Nanobody design against a RelE/ParE family toxin

The target is a type II toxin-antitoxin system RelE/ParE family toxin from Aeromonas.

Target sequence: MNQYYNVQLTDTAINSLAICQNYKAKQLGGDFVAAKAAIAALATSAQNDLASRPLSFPLCMTAVEYGMDNVRERISKDGYRTLFTLDEGTNTVYITLVLHQKQNIVQALYTHCIIR

Starting nanobody, numbered sequentially along the chain: QVQLVESGGGSVQAGGSLRLSCAASGRTLSRYTMAWFRQAPGKERENVAVITALFDIIYYAESVKGRFTISRDNAKNTVYLQMNSLKPEDTAVYYCAATKSRTLIGLYPSDYDYWGQGTQVTVSS

Predicted starting complex, target first:
Amino acid sequence: MNQYYNVQLTDTAINSLAICQNYKAKQLGGDFVAAKAAIAALATSAQNDLASRPLSFPLCMTAVEYGMDNVRERISKDGYRTLFTLDEGTNTVYITLVLHQKQNIVQALYTHCIIR
Amino acid sequence: QVQLVESGGGSVQAGGSLRLSCAASGRTLSRYTMAWFRQAPGKERENVAVITALFDIIYYAESVKGRFTISRDNAKNTVYLQMNSLKPEDTAVYYCAATKSRTLIGLYPSDYDYWGQGTQVTVSS
């Protein structure tokens, strides 16, 4: 592993992870401990992949349709999308949004002011 | 400003246990990502454990997984490192570090803004 990126969260990503945790807790009958652990595992797995191989993940085609060709996505095994951008000049990955694939991605992009 | 003071270091036989404490003053640690690092003679400072401000995500270096536990007590403004099943290779100066940075899991010394002065841990065979 010869190249290596710093992974950072934006405010929108932090807010979106909190939303993911709340929905997960409801699915688990209010088990907030298990929900927090699941979202922590998601975030840790995303950091590992994005720190080492961010360019192996495809562009988010929804963002491309709205004129943003610099947003990429990682989809977890259980259906969570992690949207991110890459700054090669600083070797930094910015996680911009995390949502489940059943959520409306276009509405989430507008709500968090990622598009427009 | 955040000031960090480590304590609990010392000498112990292999297989023994120690509990390190990191007390903070100046500001409440609840919104900080906290980490333990260690530096053995002739080696670079390396991450041991992290507990993030966001979601209490916990990370351990592979060499200490299953043996060390990081925790925080916000009421006492203190972070702990419980070290069990200690080995001679755990001998090092242990440092507590803190940051409000948005790094998801900060693994490098450059990710941290505040540092303690360190506490020596020596594990004899």

All structures and changes in binding described here are computed predictions, and none has been checked by measurement.

How does the nanobody fare with L54->K and I57->Y in CDR2, plus T103->S and I105->L in CDR3? The starting design, which is the first incumbent, cannot be placed reliably on the toxin, so its residues have no known partners. The candidate ranks lower. Its placement is also uncertain, leaving no contacts to explain the result.

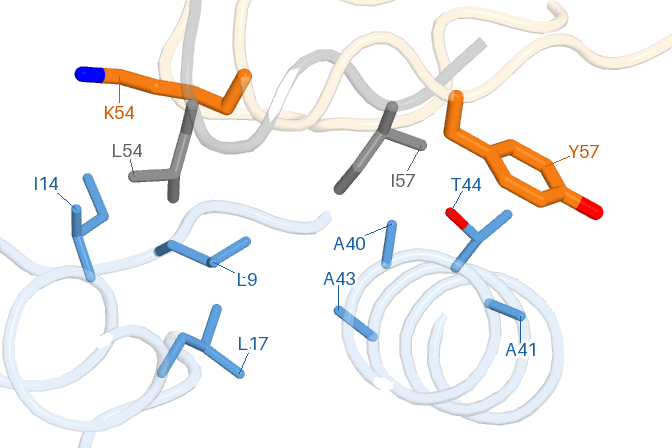
Binder I57->Y and L54->K are shown with target I14, A40 and A43, with old side chains gray, new ones orange and target residues blue. Throughout, dashed lines are the polar contacts of just the one model drawn; the text counts only contacts that most of the models share.

What follows from F55->A in CDR2 and L104->N in CDR3, which remove hydrophobic bulk from two residues with no established contacts? The calculation disfavors the pair. No dependable pose emerges, so a cost from losing nonpolar surface is only a guess.

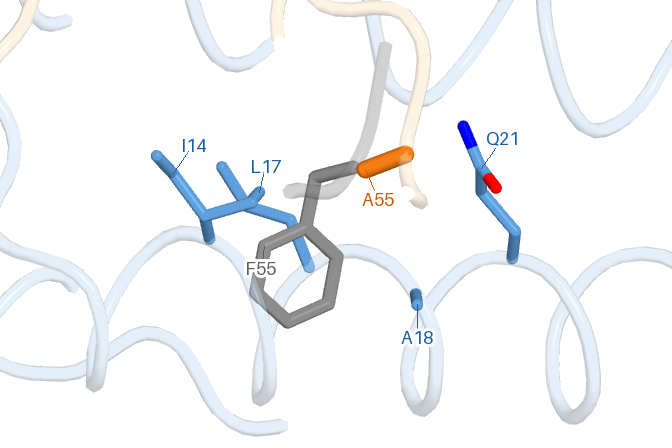
Binder F55->A is shown with target L17 and A18, the old binder overlaid on the new pose.

Suppose F55->L is combined with T103->D, L104->K and Y108->L, adding charges to CDR3 while the incumbent's contacts remain unknown. How does this compare? It ranks below the starting design. The binding geometry stays unresolved, and no single replacement can be blamed.

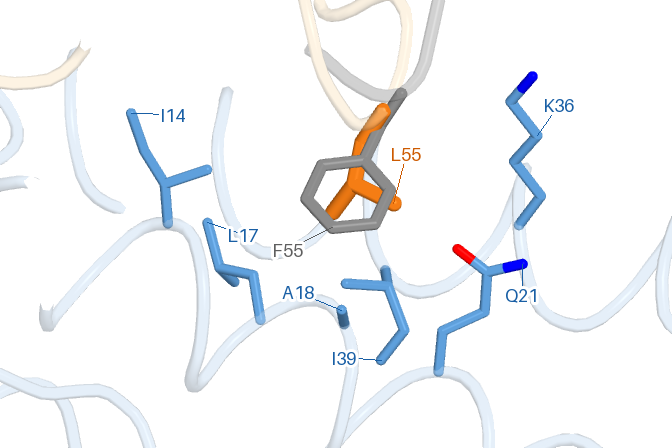
Binder F55->L is shown with target L17, A18 and Q21.

Does it matter where CDR3 carries its arginine? R102->S with T103->R moves it along by one position, in a loop with no assigned partners. This candidate is disfavored by the calculation. The net charge is unchanged, which suggests that location matters, but there is no trustworthy complex to show why.

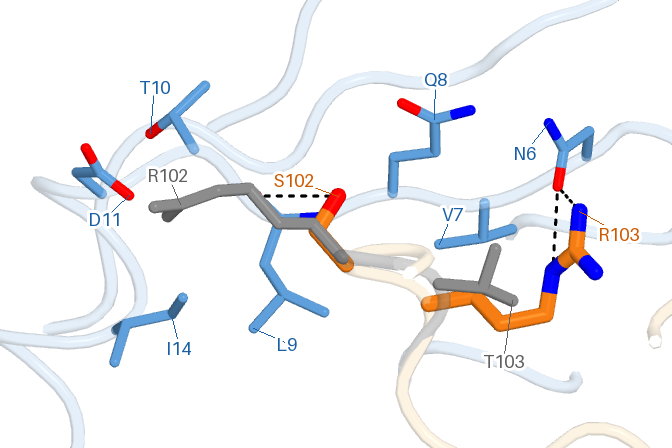
Binder R102->S and T103->R are shown with target Q8, L9 and D11.

What about T103->I alone, which keeps the branched shape of a threonine with no known contacts but drops its hydroxyl? The ranking falls. The nanobody still has no well-defined position on the target, and the cause is unclear.

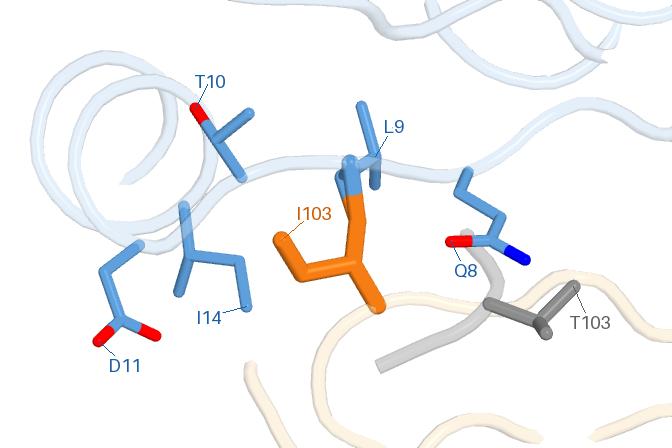
Binder T103->I is shown with target Q8, L9 and T10, the old binder overlaid on the new pose.

Where do I57->W, R102->A, I105->M and L107->S leave the design? None of the old residues has a reliable partner. The calculation places this candidate lower, again without a credible pose to interpret, and the starting design remains the incumbent.

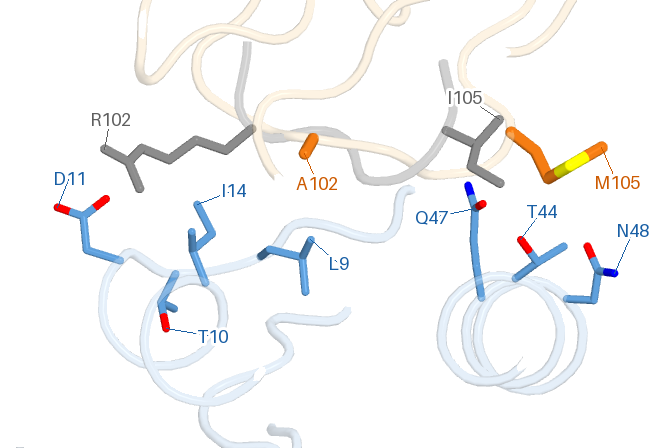
Binder R102->A and I105->M are shown with target D11, I14, T44 and Q47.

What happens with Y108->R, which exchanges a CDR3 aromatic ring of unknown contacts for a long, positive side chain? The candidate ranks far higher and becomes the incumbent. A well-defined complex appears, with binder R108 lying against target Q3 and N6 and hydrogen bonding to the backbone of target Y4. Arginine's reach and hydrogen-bond donors probably suit this polar stretch near the toxin's N-terminus. As the only replacement, it earns the credit.

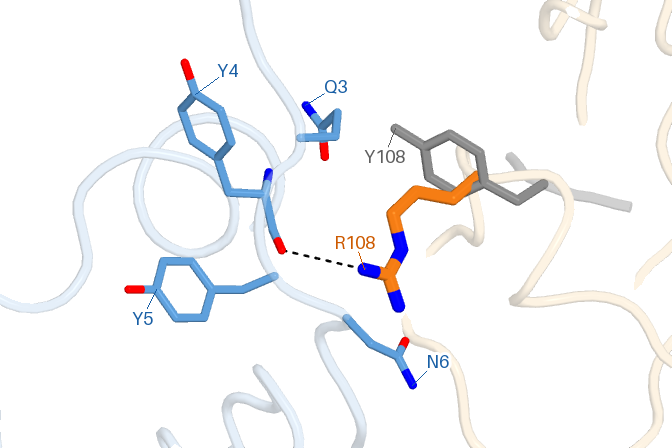
Binder Y108->R is shown with target Q3, Y4, Y5 and N6.

How does this interface respond to L54->N, I57->M, L104->A and L107->I? In the incumbent, binder L54 rests on target I14, binder I57 on target A40 and A43, and binder L107 on target Q3. Binder L104 makes a backbone hydrogen bond with target V7 and nestles among target V7, L9, A43 and Q47.

The candidate is strongly disfavored, and its pose shifts. Binder N54 only grazes target I14, while binder M57 meets target L9 and A43, binder A104 target Q8, and binder I107 target Y4. Binder F55 and I58 gain contacts, but the backbone bonds to target V7 and L9 disappear, as do binder D56's salt bridge to target K36 and binder I105's contact with target T44. Alanine may be too small to anchor the loop between strand and helix, though the other replacements could contribute.

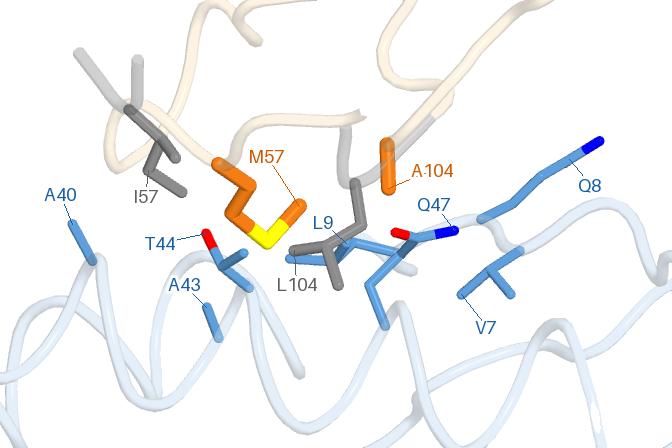
Binder L104->A and I57->M are shown with target V7, L9, A40 and A43.

What is the effect of R102->G with L107->S? Binder R102 forms a salt bridge with target D11, leans on target I14 and bonds backbone to backbone with target L9, while binder L107 touches target Q3. The ranking drops sharply. The model can no longer place the nanobody with confidence. Glycine gives up the charge pair and may loosen the loop, although its effect cannot be separated from the serine's.

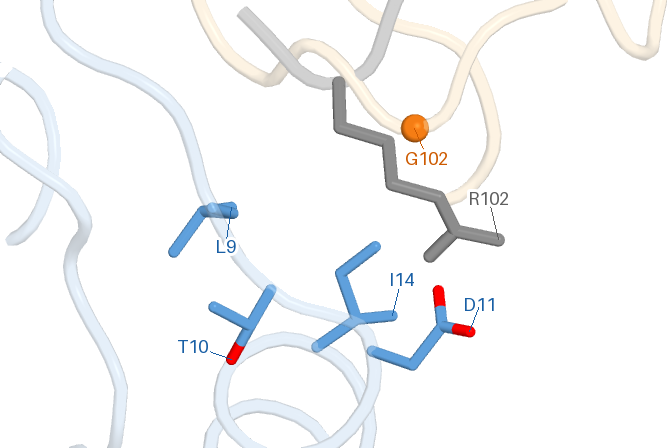
Binder R102->G is shown with target L9, D11 and I14.

How do R102->M and R108->K compare with the arginines that engage target D11 and the target's Q3 to N6 stretch, respectively? This pair ranks far lower, and the pose becomes uncertain. Methionine is long but cannot form a salt bridge, while lysine is positive but lacks arginine's flat array of donors. Either shortfall could be responsible.

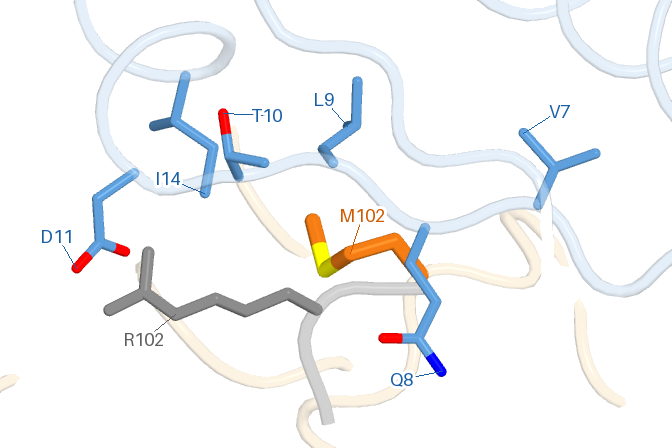
Binder R102->M is shown with target L9, D11 and I14.

What comes of D56->Y, L104->F, I105->L and L107->V? Binder D56 pairs with target K36, binder L104 sits between target strand and helix, binder I105 covers target T44 and Q47, and binder L107 meets target Q3. The calculation heavily disfavors the set and yields no reliable placement. Phenylalanine might crowd the space that leucine fills, but a charge pair and two other side-chain shapes change with it.

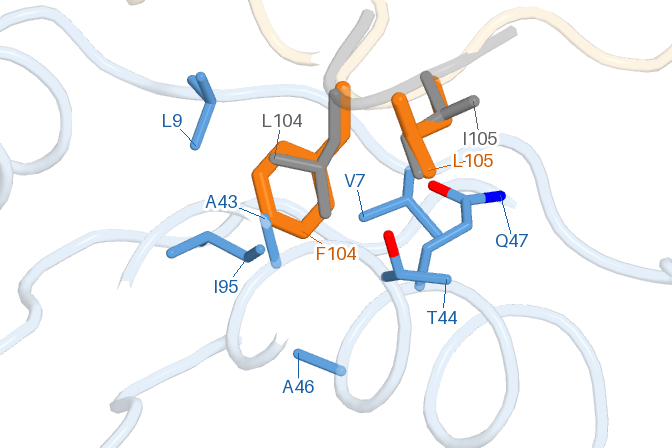
Binder L104->F and I105->L are shown with target V7, L9, T44 and Q47.

How does a candidate with L54->R, F55->V, L104->Y and R108->S rank? Binder L54 and F55 cover a helical patch of target I14, L17 and A18, binder L104 lies by target V7 and L9, and binder R108 bonds to target Y4. It falls far below the incumbent, with no settled pose. Plausible causes include a charge beside a nonpolar patch, a bulky ring at binder position 104, and serine's short reach at 108.

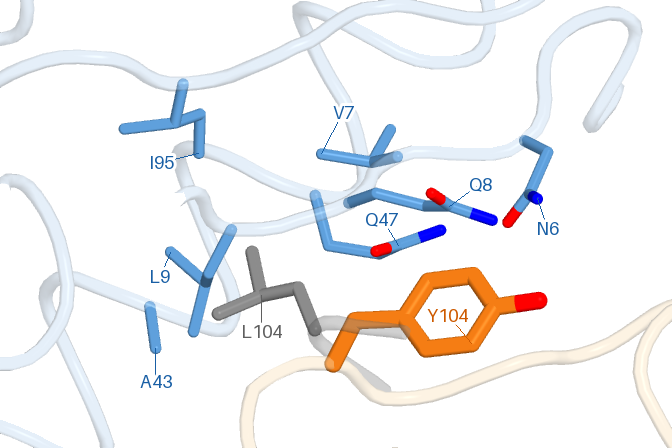
Binder L104->Y is shown with target V7, L9, A43 and I95, the variant overlaid on the earlier design's pose.

What if CDR3 takes R102->L, L104->D, R108->H and D111->Y? The first three old residues hold target D11, the groove beside target V7, and the target's N-terminal stretch, whereas binder D111 just brushes target N6. The result is a much lower rank and a different pose. Binder L102, H108 and Y111 find no lasting partners, and binder D104 only skims target Q8. Losing both arginines while offering a charge to a largely nonpolar groove probably undoes the earlier arrangement.

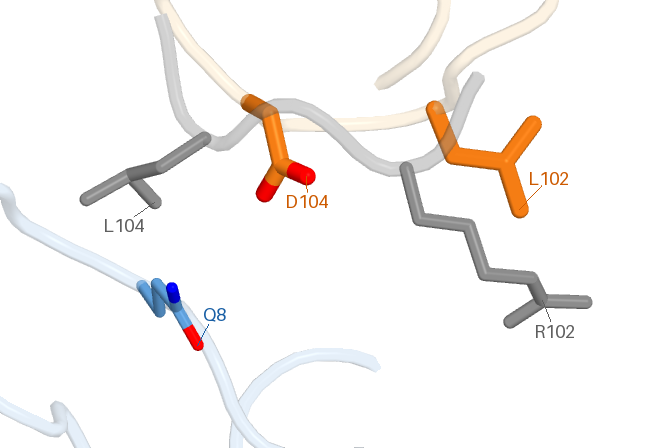
Binder L104->D and R102->L are shown with target Q8, the old binder overlaid on the new pose.

How do F55->I and T103->I fare together? Binder F55 lies on target L17 and A18, and binder T103 lightly touches target N6, V7 and Q8. The calculation favors this candidate, so both replacements join R108 in the incumbent.

Binder I55 keeps the contact with target L17, and binder I103 grazes target V7, Q8 and L9. Binder L104 now also reaches target A46 and I95, and binder I105 reaches target A43. That closer nonpolar fit may outweigh the loss of the salt bridge to target K36 and of binder R108's contacts with target Y4 and N6. T103->I alone lowered the starting design's rank, but the background differs here, so neither replacement can take sole credit.

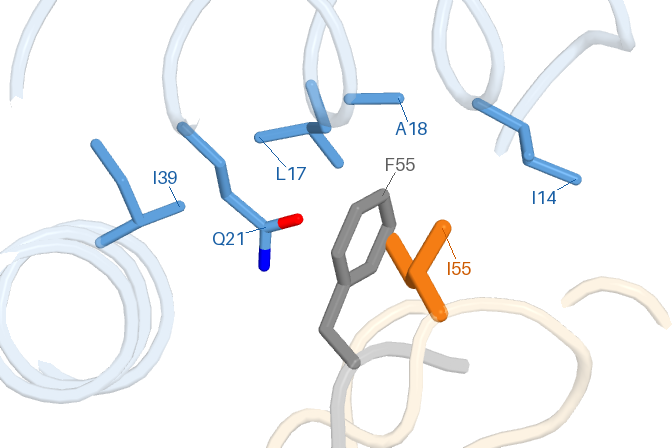
Binder F55->I is shown with target I14, L17, A18 and Q21.

What do T33->S, L54->Y, T99->S and I103->P do? Binder T33 in CDR1 and T99 in CDR3 have no stable target contacts, binder L54 rests on target I14, and binder I103 skims target V7 to L9. This candidate ranks higher and takes over as incumbent.

The serines likewise have no steady partners, binder Y54 stays on target I14, and binder P103 keeps the light strand contacts. Binder R102 gains a backbone hydrogen bond to target Q8. Proline may hold the loop in a shape suited to the strand, but the contacts change little and do not reveal which replacement matters.

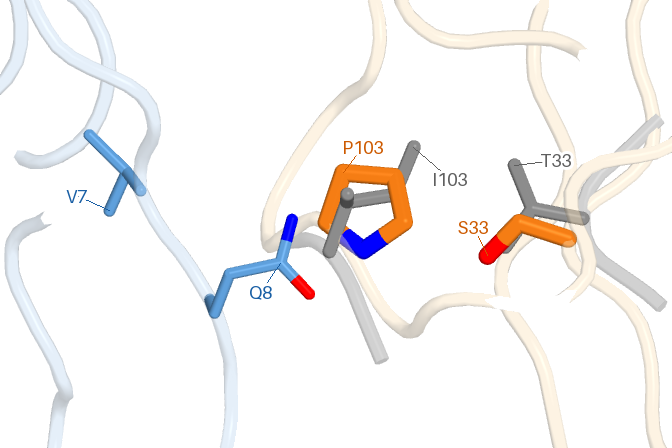
Binder I103->P and T33->S are shown with target V7 and Q8.

That candidate is the best overall and ranks far higher than the start, with a confidently predicted interface. It carries T33->S, L54->Y, F55->I, T99->S, T103->P and Y108->R.

Final sequence: QVQLVESGGGSVQAGGSLRLSCAASGRTLSRYSMAWFRQAPGKERENVAVITAYIDIIYYAESVKGRFTISRDNAKNTVYLQMNSLKPEDTAVYYCAASKSRPLIGLRPSDYDYWGQGTQVTVSS

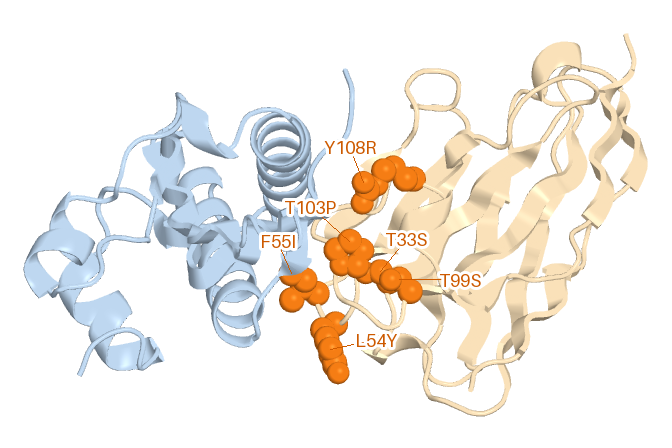
The whole final complex shows the target in pale blue, the binder in pale orange and side chains that differ from the start as orange spheres.

The predictions favor a CDR3 that forms backbone hydrogen bonds with the target strand at V7 and L9. Arginine at binder position 108 has the clearest support, and in the final model it hydrogen bonds to target N6 and the backbone of target Q3, beside binder L107. Binder R102 supplies a positive partner for target D11. A medium aliphatic side chain, binder L104, fills the groove lined by target V7, L9, A43, A46, Q47 and I95, with binder I105 against the adjoining helix. In CDR2, the calculation favors uncharged aromatic or aliphatic surfaces: binder Y54 on target I14, binder I55 on target L17, binder I57 on target A40 and A43, and binder Y59 on target T44.

The predictions argue against replacing either arginine, putting a tiny, polar, charged or aromatic residue at binder position 104, or adding charge at 54. Those changes all came with other replacements, so each warning is an inference. The salt bridge to target K36, by contrast, appears dispensable for predicted binding.